Client: The target is a muconolactone isomerase domain-containing protein from Chloroflexota.

Target sequence: MRFLVTSIQTVPPPPEAALGLFDALSAWAKAHKEQGKLEQIWSFAGLQGGGGIANVATLEELDALMAGFPLAPFSHTEVYPLVDLEPSLEQVKQAIRAMMPPS

Starting minibinder: MTLKQKLVIEMAEEAVKAVKEESPEPSLREVFKEFVKREGLDPESPKVKAIYKQAYRAGMEIWEILKKS

Here is the predicted structure of the unmutated complex.
């Protein structure tokens, strides 16, 4: 299962802890990329935030991944479940066709 | 600023203060008690409990990071 995860800083962490938080973030990202649980990770240009693609087998794995995110207390985080576009569109088209009158 | 954001800031600042003063632990429960009194909040409300949980995590995370340095 894939999820789009985004995070925007809403509260500045103390400057005294900033380097330690960034080290923890880097370690968190590296560990989960090595496990295949994070596929791509970006910082947002011109914004204090970032995002990535989580790939996990269960919602419990997603919950554990996000529970370890070091900037979570200082951030607003959103998670969007993802499906492949074309199969999703075909389901919508089939539902619409089933509602159409016979021509 | 939201109530959550205010309390996160206060608990993170308390963690920094506890490190600087060489306290055995940060006084996060006391920060919450004073915040609840000052803001006129119900500490048993589900929303207030959720805010406390998140802010407490912030304070403890800052504390642990700074203790290691």

Consultant: Every structure and binding effect here is a computed estimate that experiments would have to confirm.

Client: The first step is I9N/E13A/E61F. Binder Ile9 touches target Val11, binder Glu61 meets target Leu21 and Pro70, and binder Glu13 has no steady partner. What happens?

Consultant: A predicted gain, making this the parent sequence. Asn9 hydrogen-bonds to the target's Pro12 backbone, Ala13 touches target Glu16, and Phe61 covers target Ala67 through Pro70, plus Pro73. The binder shifts, losing its Lys20 salt bridge to target Glu16. An aromatic ring plausibly suits that nonpolar patch, but no mutation can take sole credit.

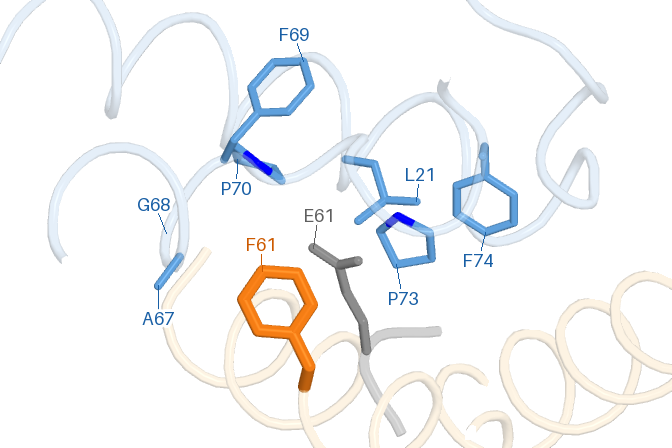
E61F near target Phe69, Pro70 and Pro73, with the old side chain gray, the new one orange and target residues blue. Each close-up shows one of several predicted models, with close polar atoms joined by dashes; the discussion ignores those that don't recur across predictions.

Client: Next is N9G/A13L/L66N, changing two of those residues and binder Leu66, which rests on target Gly20 and Leu21.

Consultant: This is far less likely to bind, by the model, and no reliable pose emerges. Removing a hydrogen-bonding side chain and making a hydrophobic contact polar could both contribute.

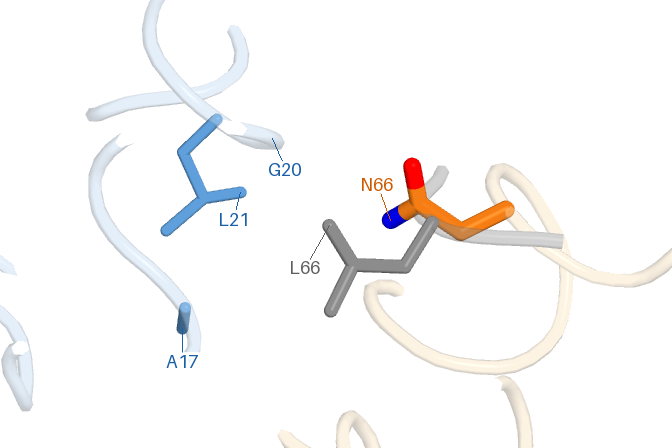
L66N overlaid on the parent's pose, near target Ala17, Gly20 and Leu21.

Client: What about V8R? Binder Val8, in the first helix, only grazes target Pro73 and Phe74.

Consultant: The predicted loss is large, with no dependable placement. A long, charged side chain is probably hard to accommodate beside those nonpolar rings.

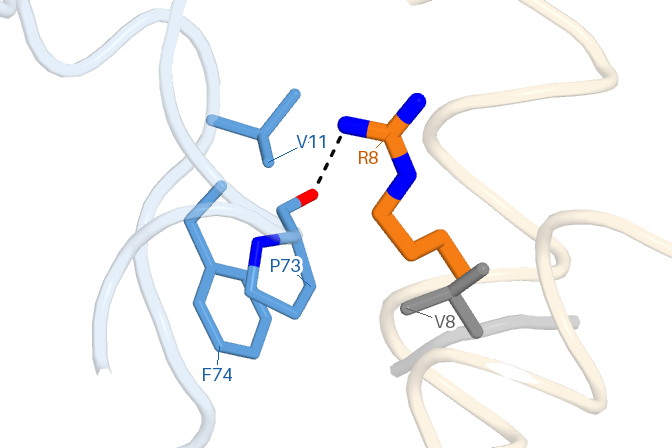
V8R near target Val11, Pro73 and Phe74.

Client: And M1Y/V16K/I65W? Binder Met1 touches target Val11, binder Val16 meets target Glu16 and Ala17, and binder Ile65 contacts target Pro70.

Consultant: That is computed to be strongly unfavorable, leaving the pose uncertain. The larger side chains may crowd the interface, though their effects cannot be separated.

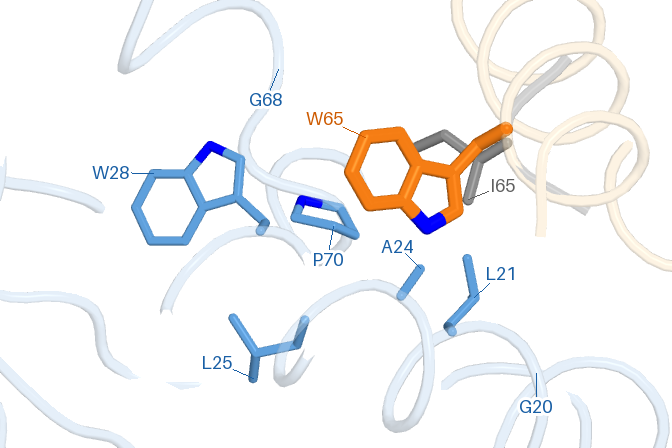
I65W overlaid on the parent's pose, near target Leu21, Ala24, Trp28 and Pro70.

Client: I62V trims a residue in the binder's third helix that lies against target Pro73 and Phe74.

Consultant: It is predicted to bind better and becomes the parent sequence. Val62 keeps the Phe74 contact, and binder Ala12 now reaches that ring too, while binder Ile65 leaves target Pro70. One less carbon may let both helices settle around Phe74.

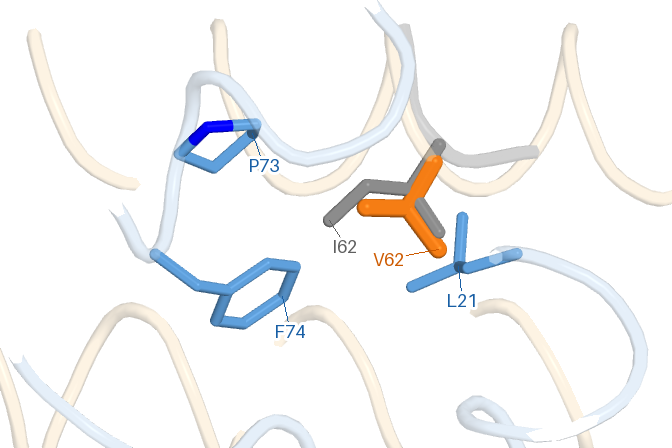
I62V near target Leu21, Pro73 and Phe74.

Client: How does V8L/N9S/A13G fare? Binder Val8 now contacts target Phe74, Asn9 bonds to target Pro12 and touches Pro14, and Ala13 skims target Pro14 and Glu16.

Consultant: It gives a predicted loss. Leu8 reaches target Pro73 and Phe74, but Ser9 lacks the hydrogen bond, and binder Phe61 loses target Phe69. Serine may be too short, and glycine may loosen the helix.

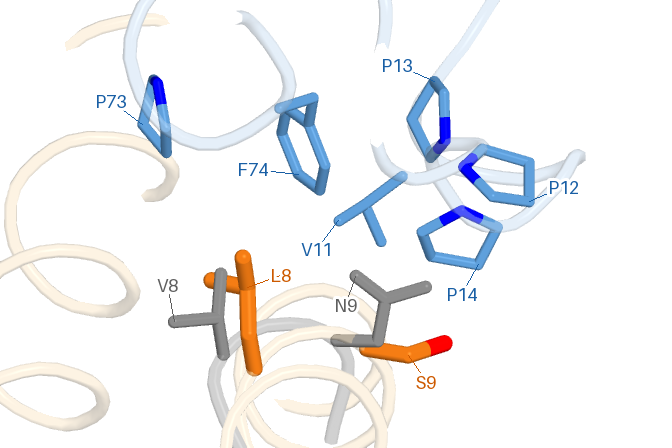
N9S and V8L near target Pro12, Pro14, Pro73 and Phe74.

Client: Then comes A13Y/V16A/A58S. Binder Ala13 brushes target Pro14 and Glu16, binder Val16 meets target Glu16 and Ala17, and binder Ala58 touches target Pro73.

Consultant: The combination is computed to be favorable and is carried forward. Tyr13 lies against target Pro14 and Glu16, while Ala16 and Ser58 keep their predecessors' partners. The contacts alone don't reveal which mutation helps.

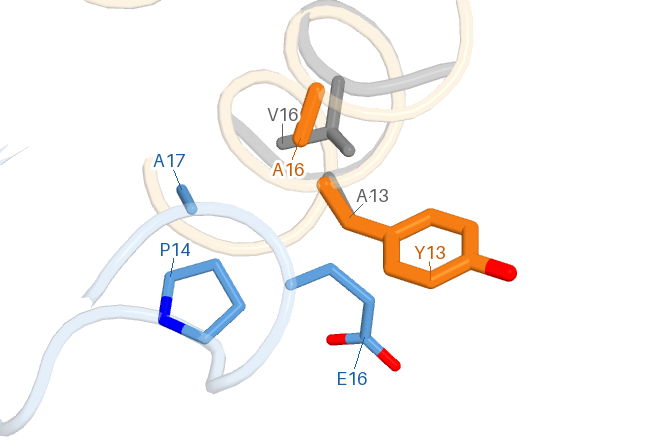
V16A and A13Y near target Pro14, Glu16 and Ala17.

Client: What does A12F do? Binder Ala12 touches both Pro14 and Phe74 of the target.

Consultant: The variant is predicted to bind much worse and has no convincing pose. The space between those rings probably fits a methyl group but not another ring.

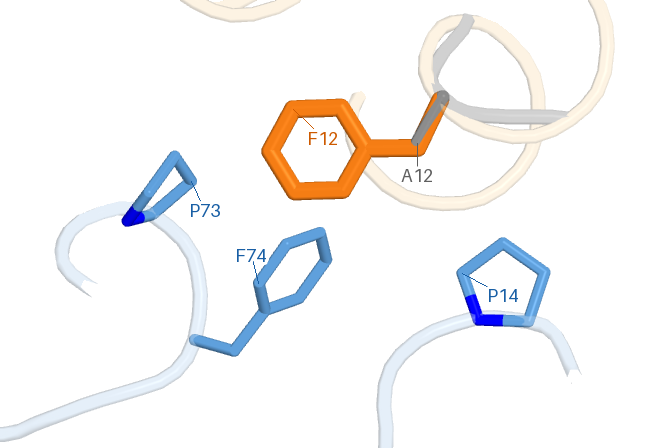
A12F overlaid on the parent's pose, near target Pro14, Pro73 and Phe74.

Client: Y13A removes the binder tyrosine lying against target Pro14 and Glu16.

Consultant: A predicted gain, and the new parent sequence. Ala13 touches only Pro14, and binder Ile65 loses its contact with target Leu21. Fewer contacts don't explain the improvement, though alanine's preference for helices might. The earlier gain therefore seems to come from V16A, A58S or both.

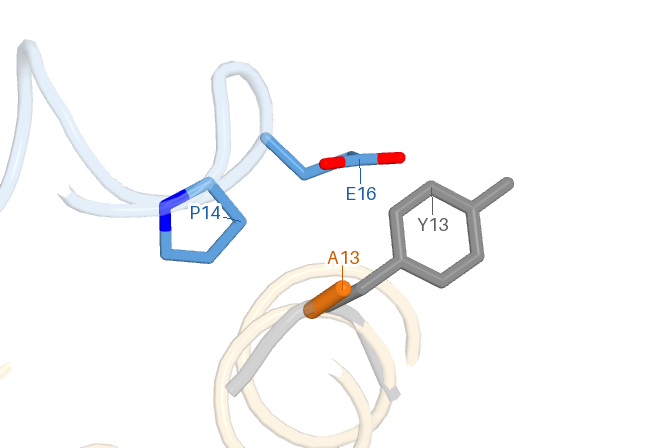
Y13A near target Pro14 and Glu16.

Client: And A12L, where the binder's alanine still sits between target Pro14 and Phe74?

Consultant: By the model, it is much less likely to bind, with no trustworthy pose. Leucine and phenylalanine are both hydrophobic, so size is the likely problem.

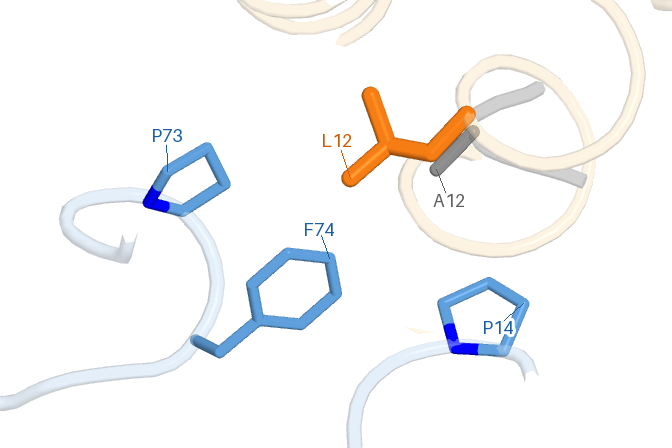
A12L near target Pro14, Pro73 and Phe74.

Client: Consider N9E. Binder Asn9 hydrogen-bonds to the target's Pro12 backbone and leans on Phe74.

Consultant: That brings a large predicted loss. Glu9 touches target Pro14 instead, and binder Gln5 loses its hydrogen bond to the target's Pro73 backbone. Proline's backbone offers only a carbonyl acceptor, to which asparagine can donate but charged glutamate cannot.

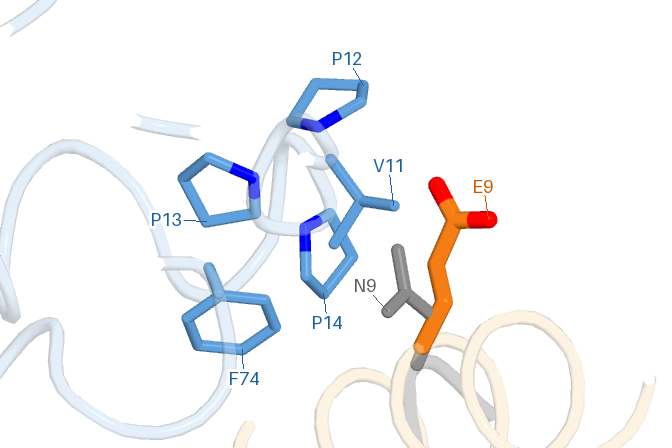
N9E near target Pro12, Pro14 and Phe74.

Client: N9H puts a histidine in place of that same asparagine, beside target Pro12 and Phe74.

Consultant: It is computed to be unfavorable, though less so than glutamate. His9 rests on target Pro14, and both hydrogen bonds again vanish. Histidine can donate, but its ring probably lacks the geometry needed here.

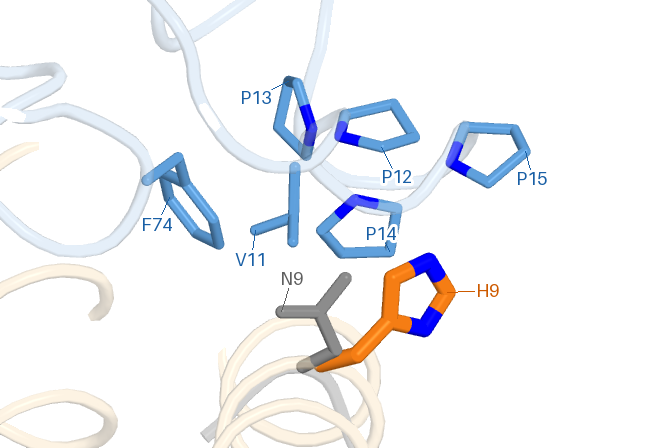
N9H near target Pro12, Pro14 and Phe74.

Client: What about A13P, where binder Ala13 contacts target Pro14?

Consultant: It is predicted to bind far worse, without a settled pose. Proline lacks the backbone NH that a helix relies on, so it likely distorts this stretch of the binder.

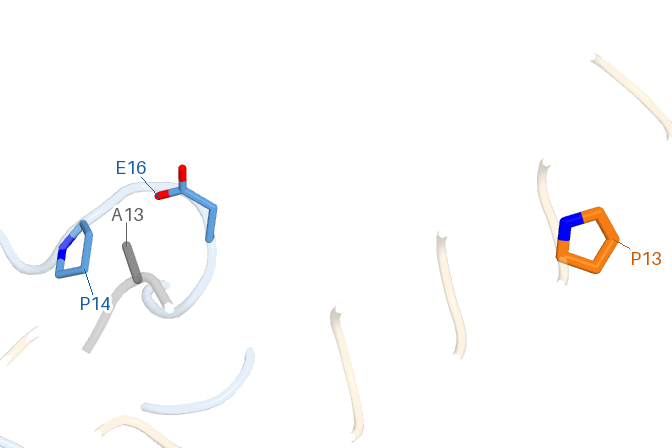
A13P overlaid on the parent's pose, near target Pro14 and Glu16.

Client: G59A/V62T/I65V changes the binder's third helix. Gly59 has no steady partner, Val62 touches target Phe74, and Ile65 grazes target Leu21, Ala24, Gly68 and Pro70.

Consultant: The predicted loss is large. Ala59 still has no partner and Val65 meets target Pro70, while Thr62 gives up Phe74 and only skims target Leu21 and Pro73. A hydroxyl may suit this hydrophobic spot poorly, although the other mutations could contribute.

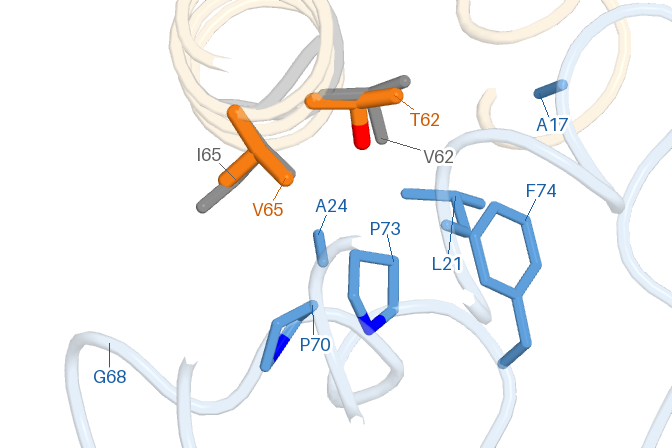
I65V and V62T near target Leu21, Pro70, Pro73 and Phe74.

Client: And N9L, replacing the binder asparagine that bonds to target Pro12 and touches Phe74?

Consultant: It is less likely to bind, by the model. Leu9 keeps the Phe74 contact, but its hydrogen bond and that of binder Gln5 disappear. Binder Ile65 regains target Leu21, as with glutamate and histidine, apparently without compensating. Similar size seems insufficient without the amide.

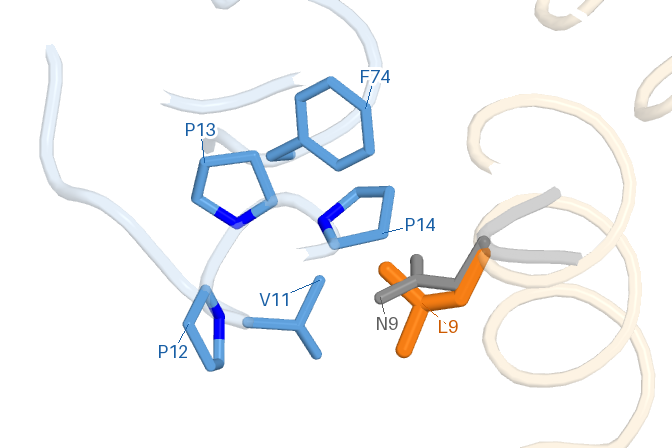
N9L near target Pro12, Pro14 and Phe74.

Client: Take Q5M/A13R/I65G. Binder Gln5 touches target Val11 and bonds to the Pro73 backbone, Ala13 meets target Pro14, and Ile65 lightly brushes target Leu21, Ala24, Gly68 and Pro70.

Consultant: This is computed to be strongly unfavorable, and no clear pose remains. Methionine cannot donate glutamine's hydrogen bond, arginine adds bulk and charge, and glycine may weaken the helix. Any could be responsible.

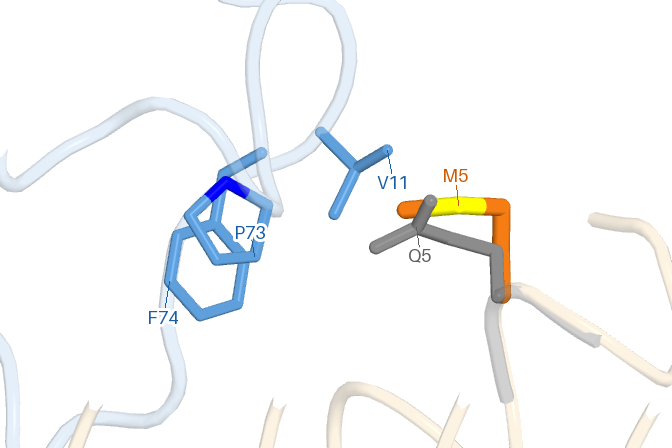
Q5M overlaid on the parent's pose, near target Val11, Pro73 and Phe74.

Client: Which design comes out best overall?

Consultant: The one carrying I9N/E13A/V16A/A58S/E61F/I62V. It is predicted to bind far better than the start, with a confidently modelled interface.

Its sequence: MTLKQKLVNEMAAEAAKAVKEESPEPSLREVFKEFVKREGLDPESPKVKAIYKQAYRSGMFVWEILKKS

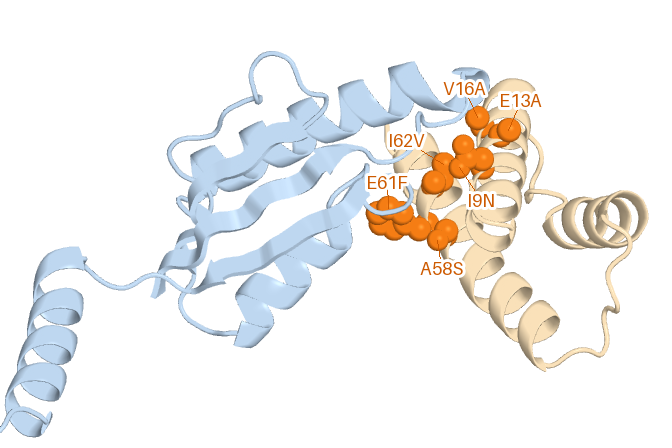
The whole final complex, with the target pale blue, the binder pale orange and side chains that differ from the start as orange spheres.

Client: So what does this target want from a binder?

Consultant: The predictions favor a close, mostly nonpolar fit anchored by two amides. Binder Asn9 bonds to the target's Pro12 backbone, and binder Gln5 to that of Pro73. The binder's first helix presents small side chains: Ala12 between target Pro14 and Phe74, Ala13 on Pro14, and Ala16 against target Glu16 and Ala17.

From the binder's third helix, compact, hydrophobic Val62 meets target Phe74, small Ser58 touches target Pro73, aromatic Phe61 covers target Gly68, Pro70 and Pro73, and Leu66 lies on target Ala17, Gly20 and Leu21. Support for binder positions 5, 16, 58, 61 and 66 comes only from contacts and combined mutations.

In the binder, the predictions argue against bulk at 12, arginine at 8, proline or tyrosine at 13, and trading Asn9 for glutamate, histidine or leucine.